# A nanobody against a DUF2249 protein

The starting design is a nanobody that sits across a helical face and a neighbouring strand of its target, a DUF2249 domain-containing protein from Hyphomicrobiales.

Target sequence: MTEAVTTERVLDVREIPPYQRHEIIPRLFDRLEPGQSMQIVVDHDPRPLRQFFASVHGEDCEWSYLEQGPDVWRVRLRRAA

Starting nanobody: EVQLQASGGGLVQAGGSLRLSCAASRSISNIFEEGWYRQAPGKQRELVASILSIGVKVYPDSVKGRFAISRDNAENTVYLQMNSLKPEDTAVYYCNTFTLSNKDFWGQGTQVTVSS

The predicted pose of the binder on its target:
């Protein structure tokens, strides 16, 4: 069974030095069209990043946990319409 | 004026391989992300692979493990190696370069057809 494929980027930030994550992730988010999403994969609950998106984008960024540890955390960021 | 030239498409049987190339007409400074997208008739365009300027590569699950993106800086060329091709991979493939100044460059596309 073949399903329609989304344009969702999945970025494993465990390979990205922490100081670069806060530049790269917001820039990729800004590339999203309304209704599109991206995922990030990280080794801890990314609470500072969540606070950043809540502060800067508010309800225009939907934050959803897809996986909540203990070793792997996966978050979907969706750009609301 | 920079132009992207996509090439390497063609007809291949399922299980086969193709390598796509995206050559820039000149060097592009301040690259943030380079990528390949595809669009089949009646479907939305979708990301197939991208590489960030820092070297990190991004793939959707549908192609992960089968496709590999790479960059040759000396040739201003980005490649997409496509292995274990399936009929569902049939599409026009487009390359894109996105800069830190928020500028998009798009190639014209190259047709990939995978027969069963």
């Amino acid at each position: 069974m073949t399903e329609a494929v989304t344009t969702e980027r999945v970025l494993d930030v465990r390979e990205i030095p922490p100081y670069q994550r806060h530049e790269i992730i917001p820039r990729l988010f800004d590339r999203l069209e309304p209704g599109q999403s991206m995922q990030i994969v990280v080794d801890h609950d990314p609470r500072p990043l969540r606070q950043f998106f809540a502060s800067v984008h508010g309800e225009d960024c939907e934050w959803s946990y897809l996986e909540q540890g203990p070793d792997v955390w996966r978050v979907r960021l969706r750009r609301a319409a | 004026e920079v132009q992207l030239q996509a090439s390497g498409g063609g007809l291949v049987q399922a299980g086969g391989s193709l390598r796509l190339s995206c050559a820039a007409s000149r060097s592009i400074s301040n690259i943030f992300e380079e990528g390949w997208y595809r669009q089949a008739p009646g479907k939305q365009r979708e990301l197939v692979a991208s590489i960030l300027s820092i070297g990190v590569k991004v793939y959707p699950d549908s192609v992960k493990g089968r496709f590999a993106i790479s960059r040759d800086n000396a040739e201003n060329t980005v490649y997409l190696q496509m292995n274990s091709l399936k009929p569902e991979d049939t599409a026009v493939y487009y390359c894109n370069t996105f800069t830190l100044s928020n500028k998009d460059f798009w190639g014209q596309g190259t047709q990939v057809t995978v027969s069963s």

Residues are numbered sequentially along each chain, not by an antibody scheme. From CDR1, Phe32 lies against the target's Ile24, Arg27 and Leu28, while Glu33 forms salt bridges with its Arg9 and Arg31. CDR2 covers target Ile16, Ile24 and Arg9, and CDR3 meets target Arg27 and Arg31. The framework joins in too: Tyr37 hydrogen bonds to target Arg9, and Leu47 rests on that arginine and on target Thr7.

All structures and mutation effects here are computed predictions, not measurements. Each step mutates the baseline, meaning the best design so far, and is judged against it.

## 1. Val58 to Glu

Val58, in the nanobody's CDR2, leans on target Arg9. With glutamate there the design ranks worse, and no reliable pose emerges. An acid might pair with the arginine, but nonpolar target residues lie close by, and a charge may be costly to bury among them.

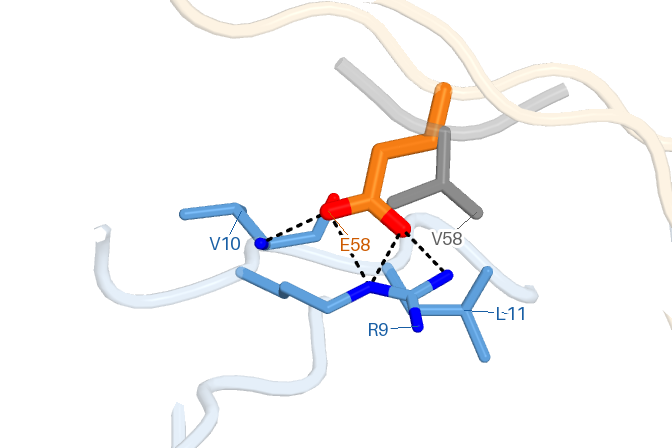
Val58 to Glu, with the old side chain in gray, the new one in orange, and target Arg9, Val10 and Leu11 in blue. The close-ups each come from a single predicted structure, whose polar contacts are dashed; the text counts only contacts that most of the models share.

## 2. Asn102 to Leu

In CDR3, Asn102 hydrogen bonds to target Arg27. Predicted affinity falls sharply with leucine. The complex cannot be placed with confidence, but leucine, though similar in size, has no polar group to offer the arginine, which may account for the loss.

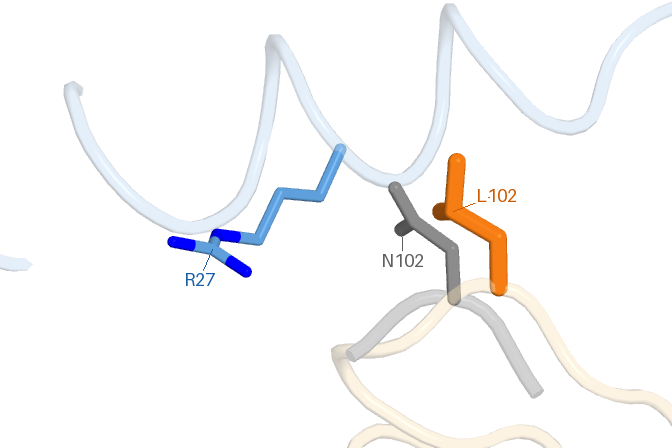
Asn102 to Leu beside target Arg27.

## 3. Phe32 to Tyr

This mutation adds a hydroxyl to the CDR1 ring that contacts target Ile24, Arg27 and Leu28. The design ranks far worse, and its pose is uncertain. Perhaps this largely nonpolar patch has neither room nor a partner for the hydroxyl.

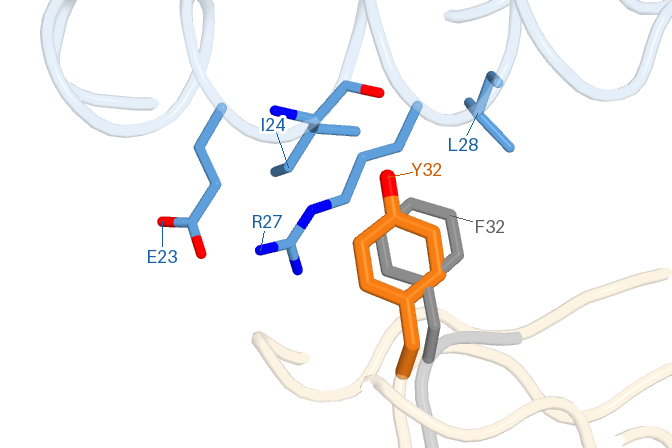
Phe32 to Tyr, with target Glu23, Ile24, Arg27 and Leu28.

## 4. Phe32 to Met

The same ring, lying on target Ile24, Arg27 and Leu28, now gives way to a flexible nonpolar chain. Predicted binding is reduced. There is no dependable structure to inspect, but the result suggests that the flat shape of phenylalanine matters along with its hydrophobicity.

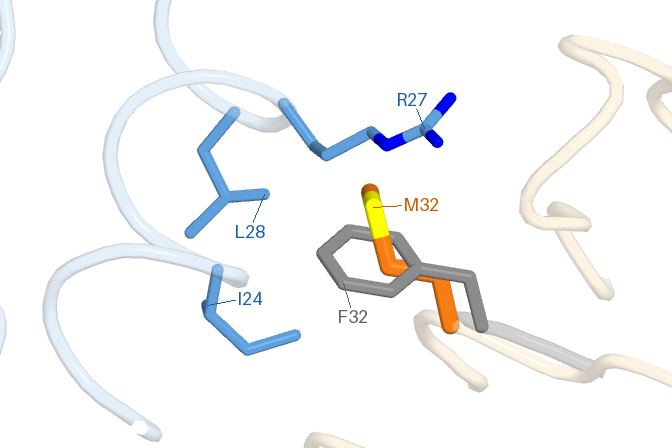
Phe32 to Met, with target Ile24, Arg27 and Leu28.

## 5. Leu100 to Tyr

Leu100 in CDR3 rests against target Arg27 and hydrogen bonds to it through the backbone. Tyrosine ranks better and enters the baseline. It keeps both interactions and also reaches target Glu23, so the gain may come from covering more of the helix.

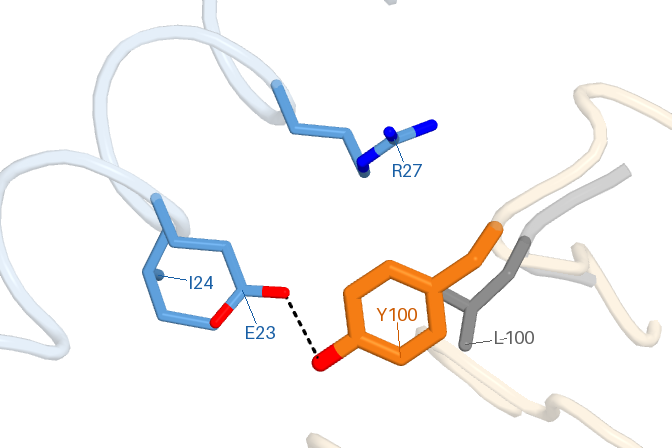
Leu100 to Tyr, with target Glu23, Ile24 and Arg27.

## 6. Asn102 to Trp

A bulky indole replaces the CDR3 amide that hydrogen bonds to target Arg27. This is expected to hurt badly, and it leaves no trustworthy pose. Taken with leucine, it suggests that a small polar side chain suits this spot better than a hydrophobic one.

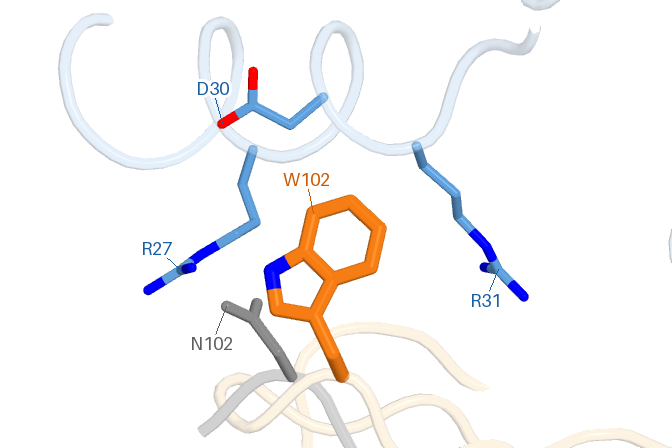
Asn102 to Trp, with target Arg27, Asp30 and Arg31.

## 7. Phe98 to Asp

Phe98 in CDR3 lies against target Arg31, and aspartate offers an opposite charge in place of that packing. The design ranks far worse, with no settled docking. The arginine already pairs with nanobody Glu33 and Asp104, so another acid may crowd like charges while removing a useful ring.

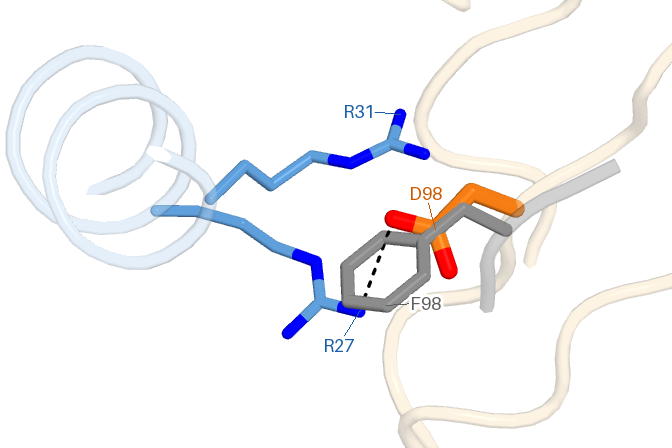
Phe98 to Asp near target Arg27 and Arg31.

## 8. Phe98 to Leu

Here the ring against target Arg31 becomes a branched aliphatic group. Predicted affinity falls. Leucine still touches the arginine, but nanobody Asn102 loses its hydrogen bond to target Arg27. A flat ring probably fits the arginine better and may help position the loop.

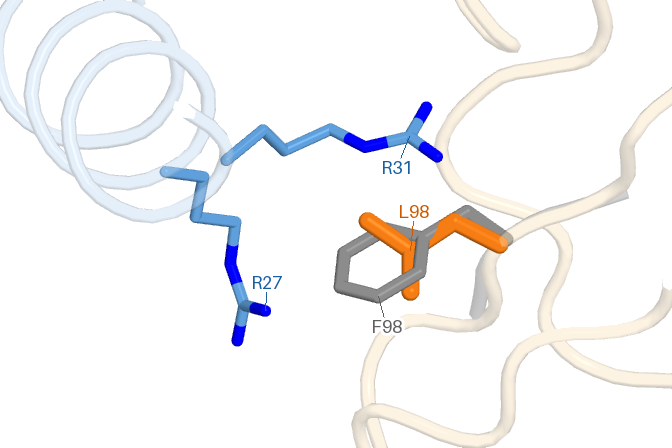
Phe98 to Leu near target Arg27 and Arg31.

## 9. Glu33 to Asp

The nanobody's Glu33 bridges target Arg9 and Arg31, and aspartate carries the same charge on a chain one methylene shorter. Predicted binding is greatly reduced. The new geometry is uncertain, but the shorter acid plausibly cannot reach both arginines.

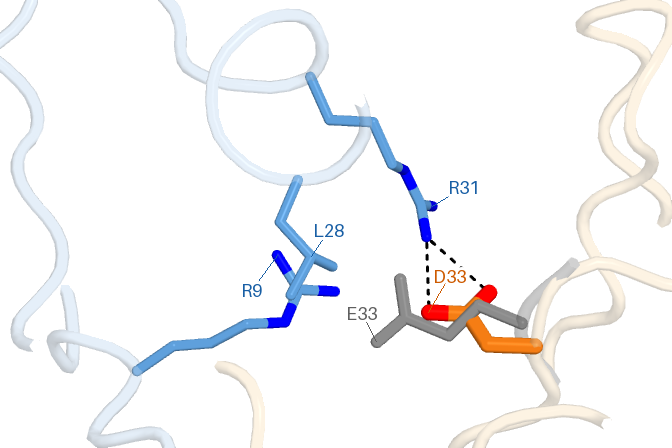
Glu33 to Asp, with target Arg9, Leu28 and Arg31.

## 10. Ser50 to Asn

Ser50 in CDR2 only grazes target Arg9. With asparagine the design ranks far worse and yields no convincing pose. So slight a contact hardly explains this, though the larger amide might disturb the polar network around the arginine.

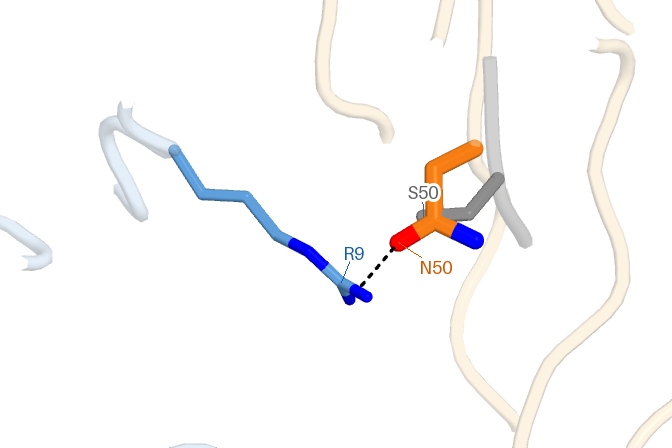
Ser50 to Asn beside target Arg9.

## 11. Phe32 to His

Histidine puts a smaller, polar ring where the nanobody's Phe32 meets target Ile24, Arg27 and Leu28. Predicted affinity drops steeply. The new contacts cannot be read reliably, but a ring alone seems insufficient, probably because the isoleucine and leucine favor a nonpolar partner.

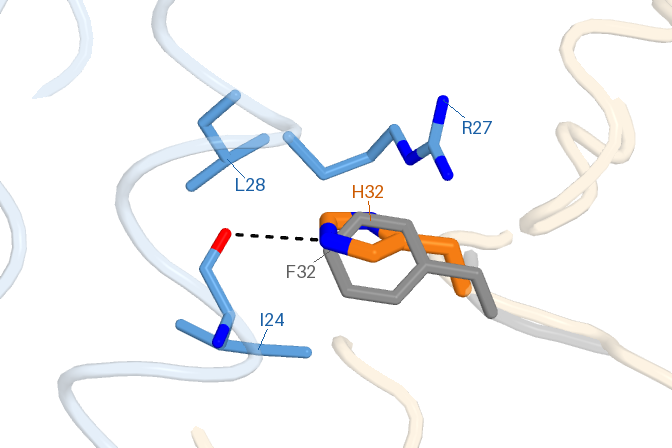
Phe32 to His, with target Ile24, Arg27 and Leu28.

## 12. Ser50 to Thr

This step adds a methyl group to the CDR2 serine that brushes target Arg9. The mutation is expected to help, and it is carried forward. Thr50 makes no consistent target contact, but framework Tyr37 and Gln44 now touch target Val5 and Thr6, respectively. The benefit may be indirect, with a compact, branched residue steadying the nanobody's strand in a way asparagine would not.

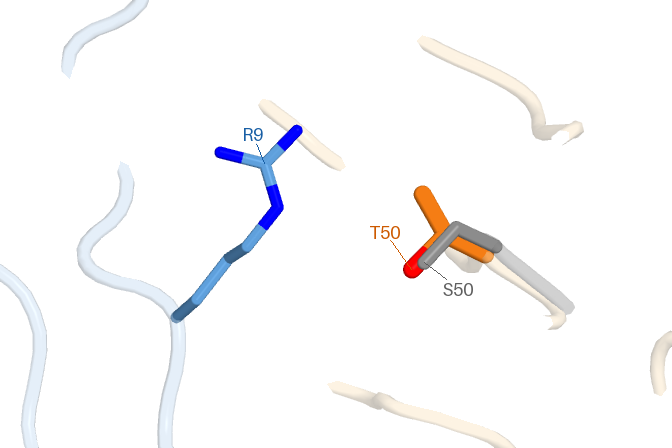
Ser50 to Thr beside target Arg9.

## 13. Phe98 to His

The CDR3 phenyl ring on target Arg31 is exchanged for an imidazole. Predicted binding is improved, and His98 joins the baseline. It lies against the same arginine, so the contacts do not explain the gain. Possibly histidine keeps the flat face that leucine and aspartate lack while better suiting the polar surroundings.

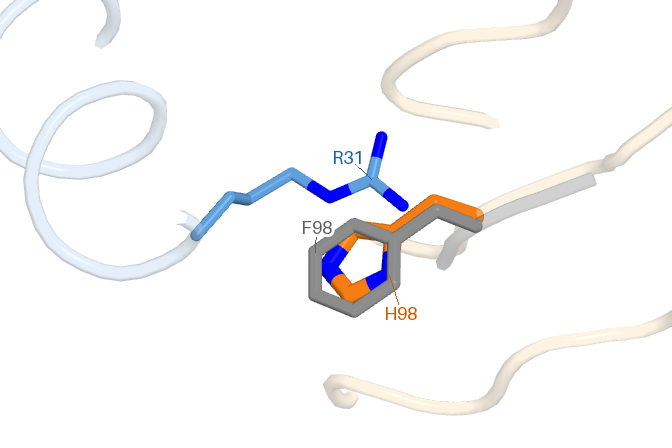
Phe98 to His beside target Arg31.

## 14. His98 to Gln

Glutamine keeps the polarity of the histidine resting on target Arg31 but gives up its ring. It ranks far worse. Yet Gln98 both touches and hydrogen bonds to the arginine, and relative to the baseline, nanobody Tyr100 regains contact with target Glu23 and nanobody Asn102 its bond to target Arg27. These contacts do not account for the loss, although the series at position 98 is consistent with a preference for an aromatic ring.

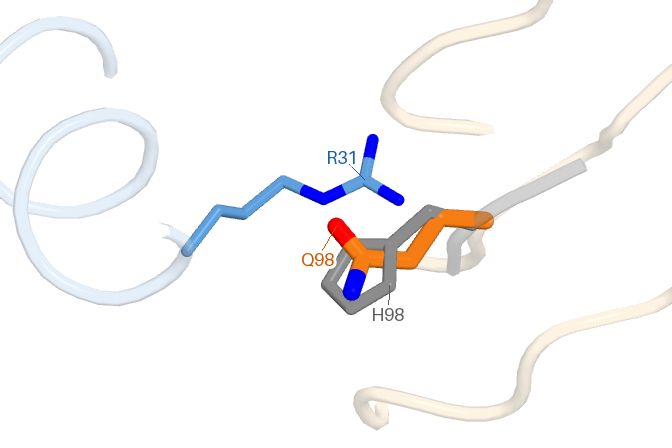
His98 to Gln beside target Arg31.

## 15. Val58 to Met

The short CDR2 valine, which touches only target Arg9, becomes a longer nonpolar residue. Predicted affinity rises, making this the new baseline. Met58 keeps that contact and extends to target Val10, Leu11 and Leu28. It appears to fill a hydrophobic patch between strand and helix, which would also explain the poor showing of glutamate.

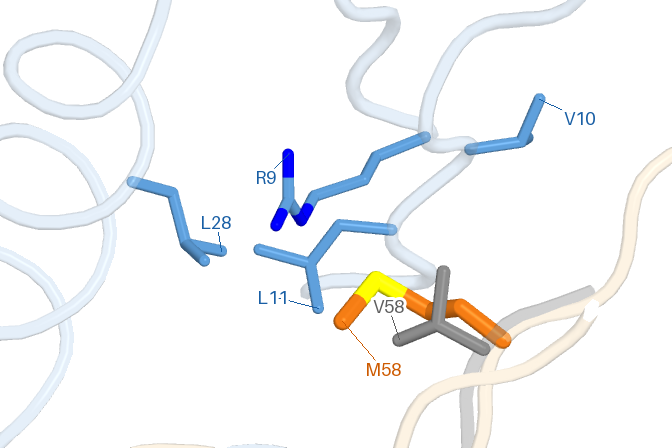
Val58 to Met, with target Arg9, Val10, Leu11 and Leu28.

## 16. Phe32 to Asp

A small acid replaces the CDR1 ring that covers target Ile24, Arg27 and Leu28. The design ranks worse. Asp32 forms salt bridges with target Arg27 and Arg31 but leaves the isoleucine and leucine. Among other shifts, nanobody His98 takes over from Asn96 in hydrogen bonding to target Arg31, and nanobody Tyr100 loses its backbone bond to target Arg27. The new charge pairs apparently do not repay the lost nonpolar packing.

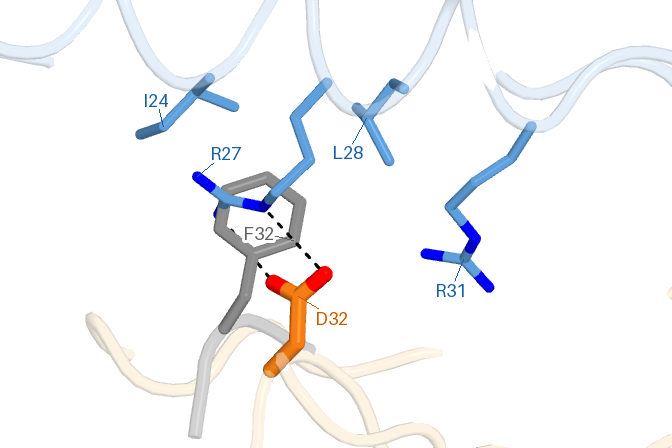
Phe32 to Asp, with target Ile24, Arg27, Leu28 and Arg31.

## 17. Glu33 to Gln

This mutation keeps the length of the CDR1 side chain bridging target Arg9 and Arg31 but removes its charge. Predicted binding is much reduced. Gln33 only skims the arginines and target Leu28, and framework Tyr37 loses its bond to target Arg9. Nanobody Thr50 and His98 gain hydrogen bonds to target Arg9 and Arg31, respectively, but these seem a poor substitute for the salt bridges.

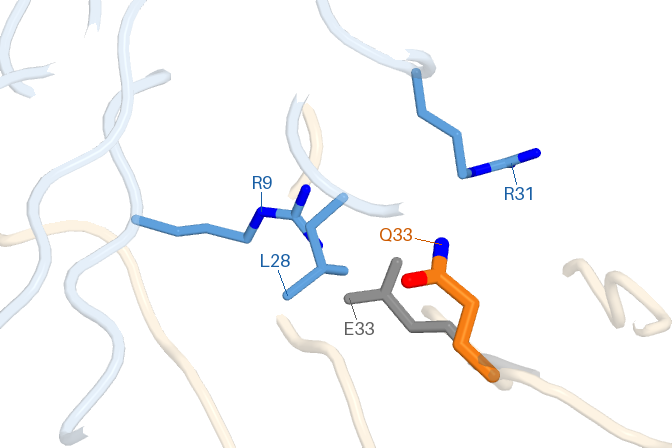
Glu33 to Gln, with target Arg9, Leu28 and Arg31.

## 18. Tyr100 to Leu

The nanobody's Tyr100, which touches target Glu23 and Arg27, reverts to the starting residue. Predicted binding is essentially unchanged, and the baseline keeps tyrosine. Leucine preserves the packing and backbone bond with the arginine, while the glutamate contact goes, as does one between framework Glu46 and target Thr7. Tyrosine's earlier advantage may depend on the rest of the sequence.

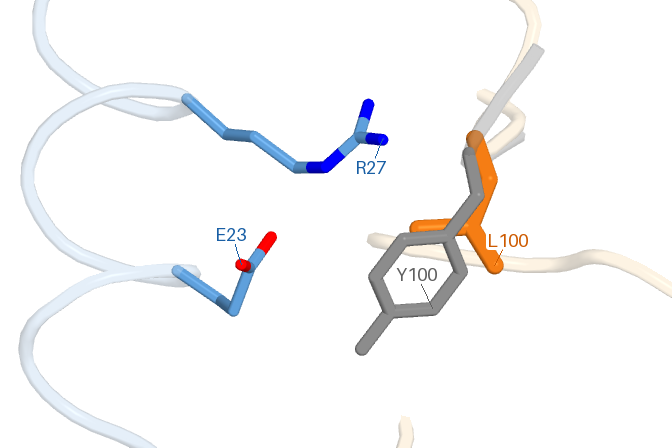
Tyr100 to Leu, with target Glu23 and Arg27.

## The final design

The best design is the one from step 15, carrying Ser50 to Thr, Val58 to Met, Phe98 to His and Leu100 to Tyr. It ranks far better than the start, and its interface is predicted with confidence.

Final nanobody: EVQLQASGGGLVQAGGSLRLSCAASRSISNIFEEGWYRQAPGKQRELVATILSIGVKMYPDSVKGRFAISRDNAENTVYLQMNSLKPEDTAVYYCNTHTYSNKDFWGQGTQVTVSS

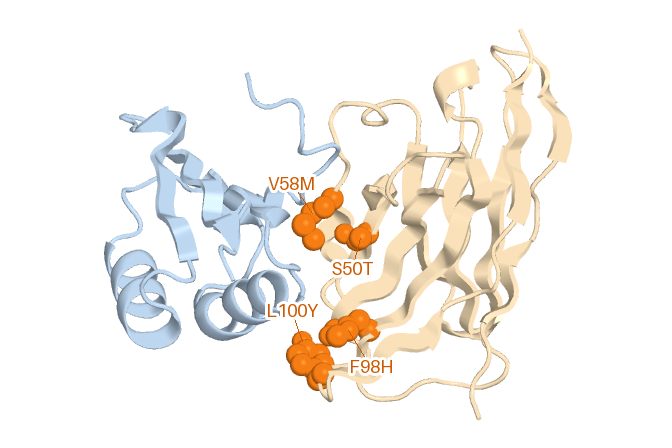
The final complex, with the target in pale blue, the nanobody in pale orange, and side chains that differ from the start as orange spheres.

## What this target wants from a binder

The predictions favor a binder that satisfies the target's Arg9, Arg27 and Arg31 while covering the nonpolar surface beside them. At the centre is glutamate at nanobody position 33, where both charge and reach seem necessary. In the final model, nanobody Tyr37 also engages target Arg9, and nanobody Asn96 and Asp104 engage target Arg31.

For the nonpolar surface, the predictions prefer the binder to have phenylalanine at 32, against target Ile24 and Leu28, and methionine at 58, reaching target Val10, Leu11 and Leu28. They also favor an aromatic ring at 98, with histidine the best tried, a compact threonine at 50, and the small polar asparagine at 102, although its hydrogen bond comes and goes. Position 100 holds target Arg27 through backbone and packing, and takes tyrosine or leucine about equally in the final design.

The binder changes expected to hurt are shortening or neutralizing Glu33, replacing Phe32 even with close relatives, removing the ring at 98, and placing asparagine at 50 or a hydrophobic residue at 102. The target's arginines are also no general invitation to add acids, since those tried at 32, 58 and 98 all rank worse.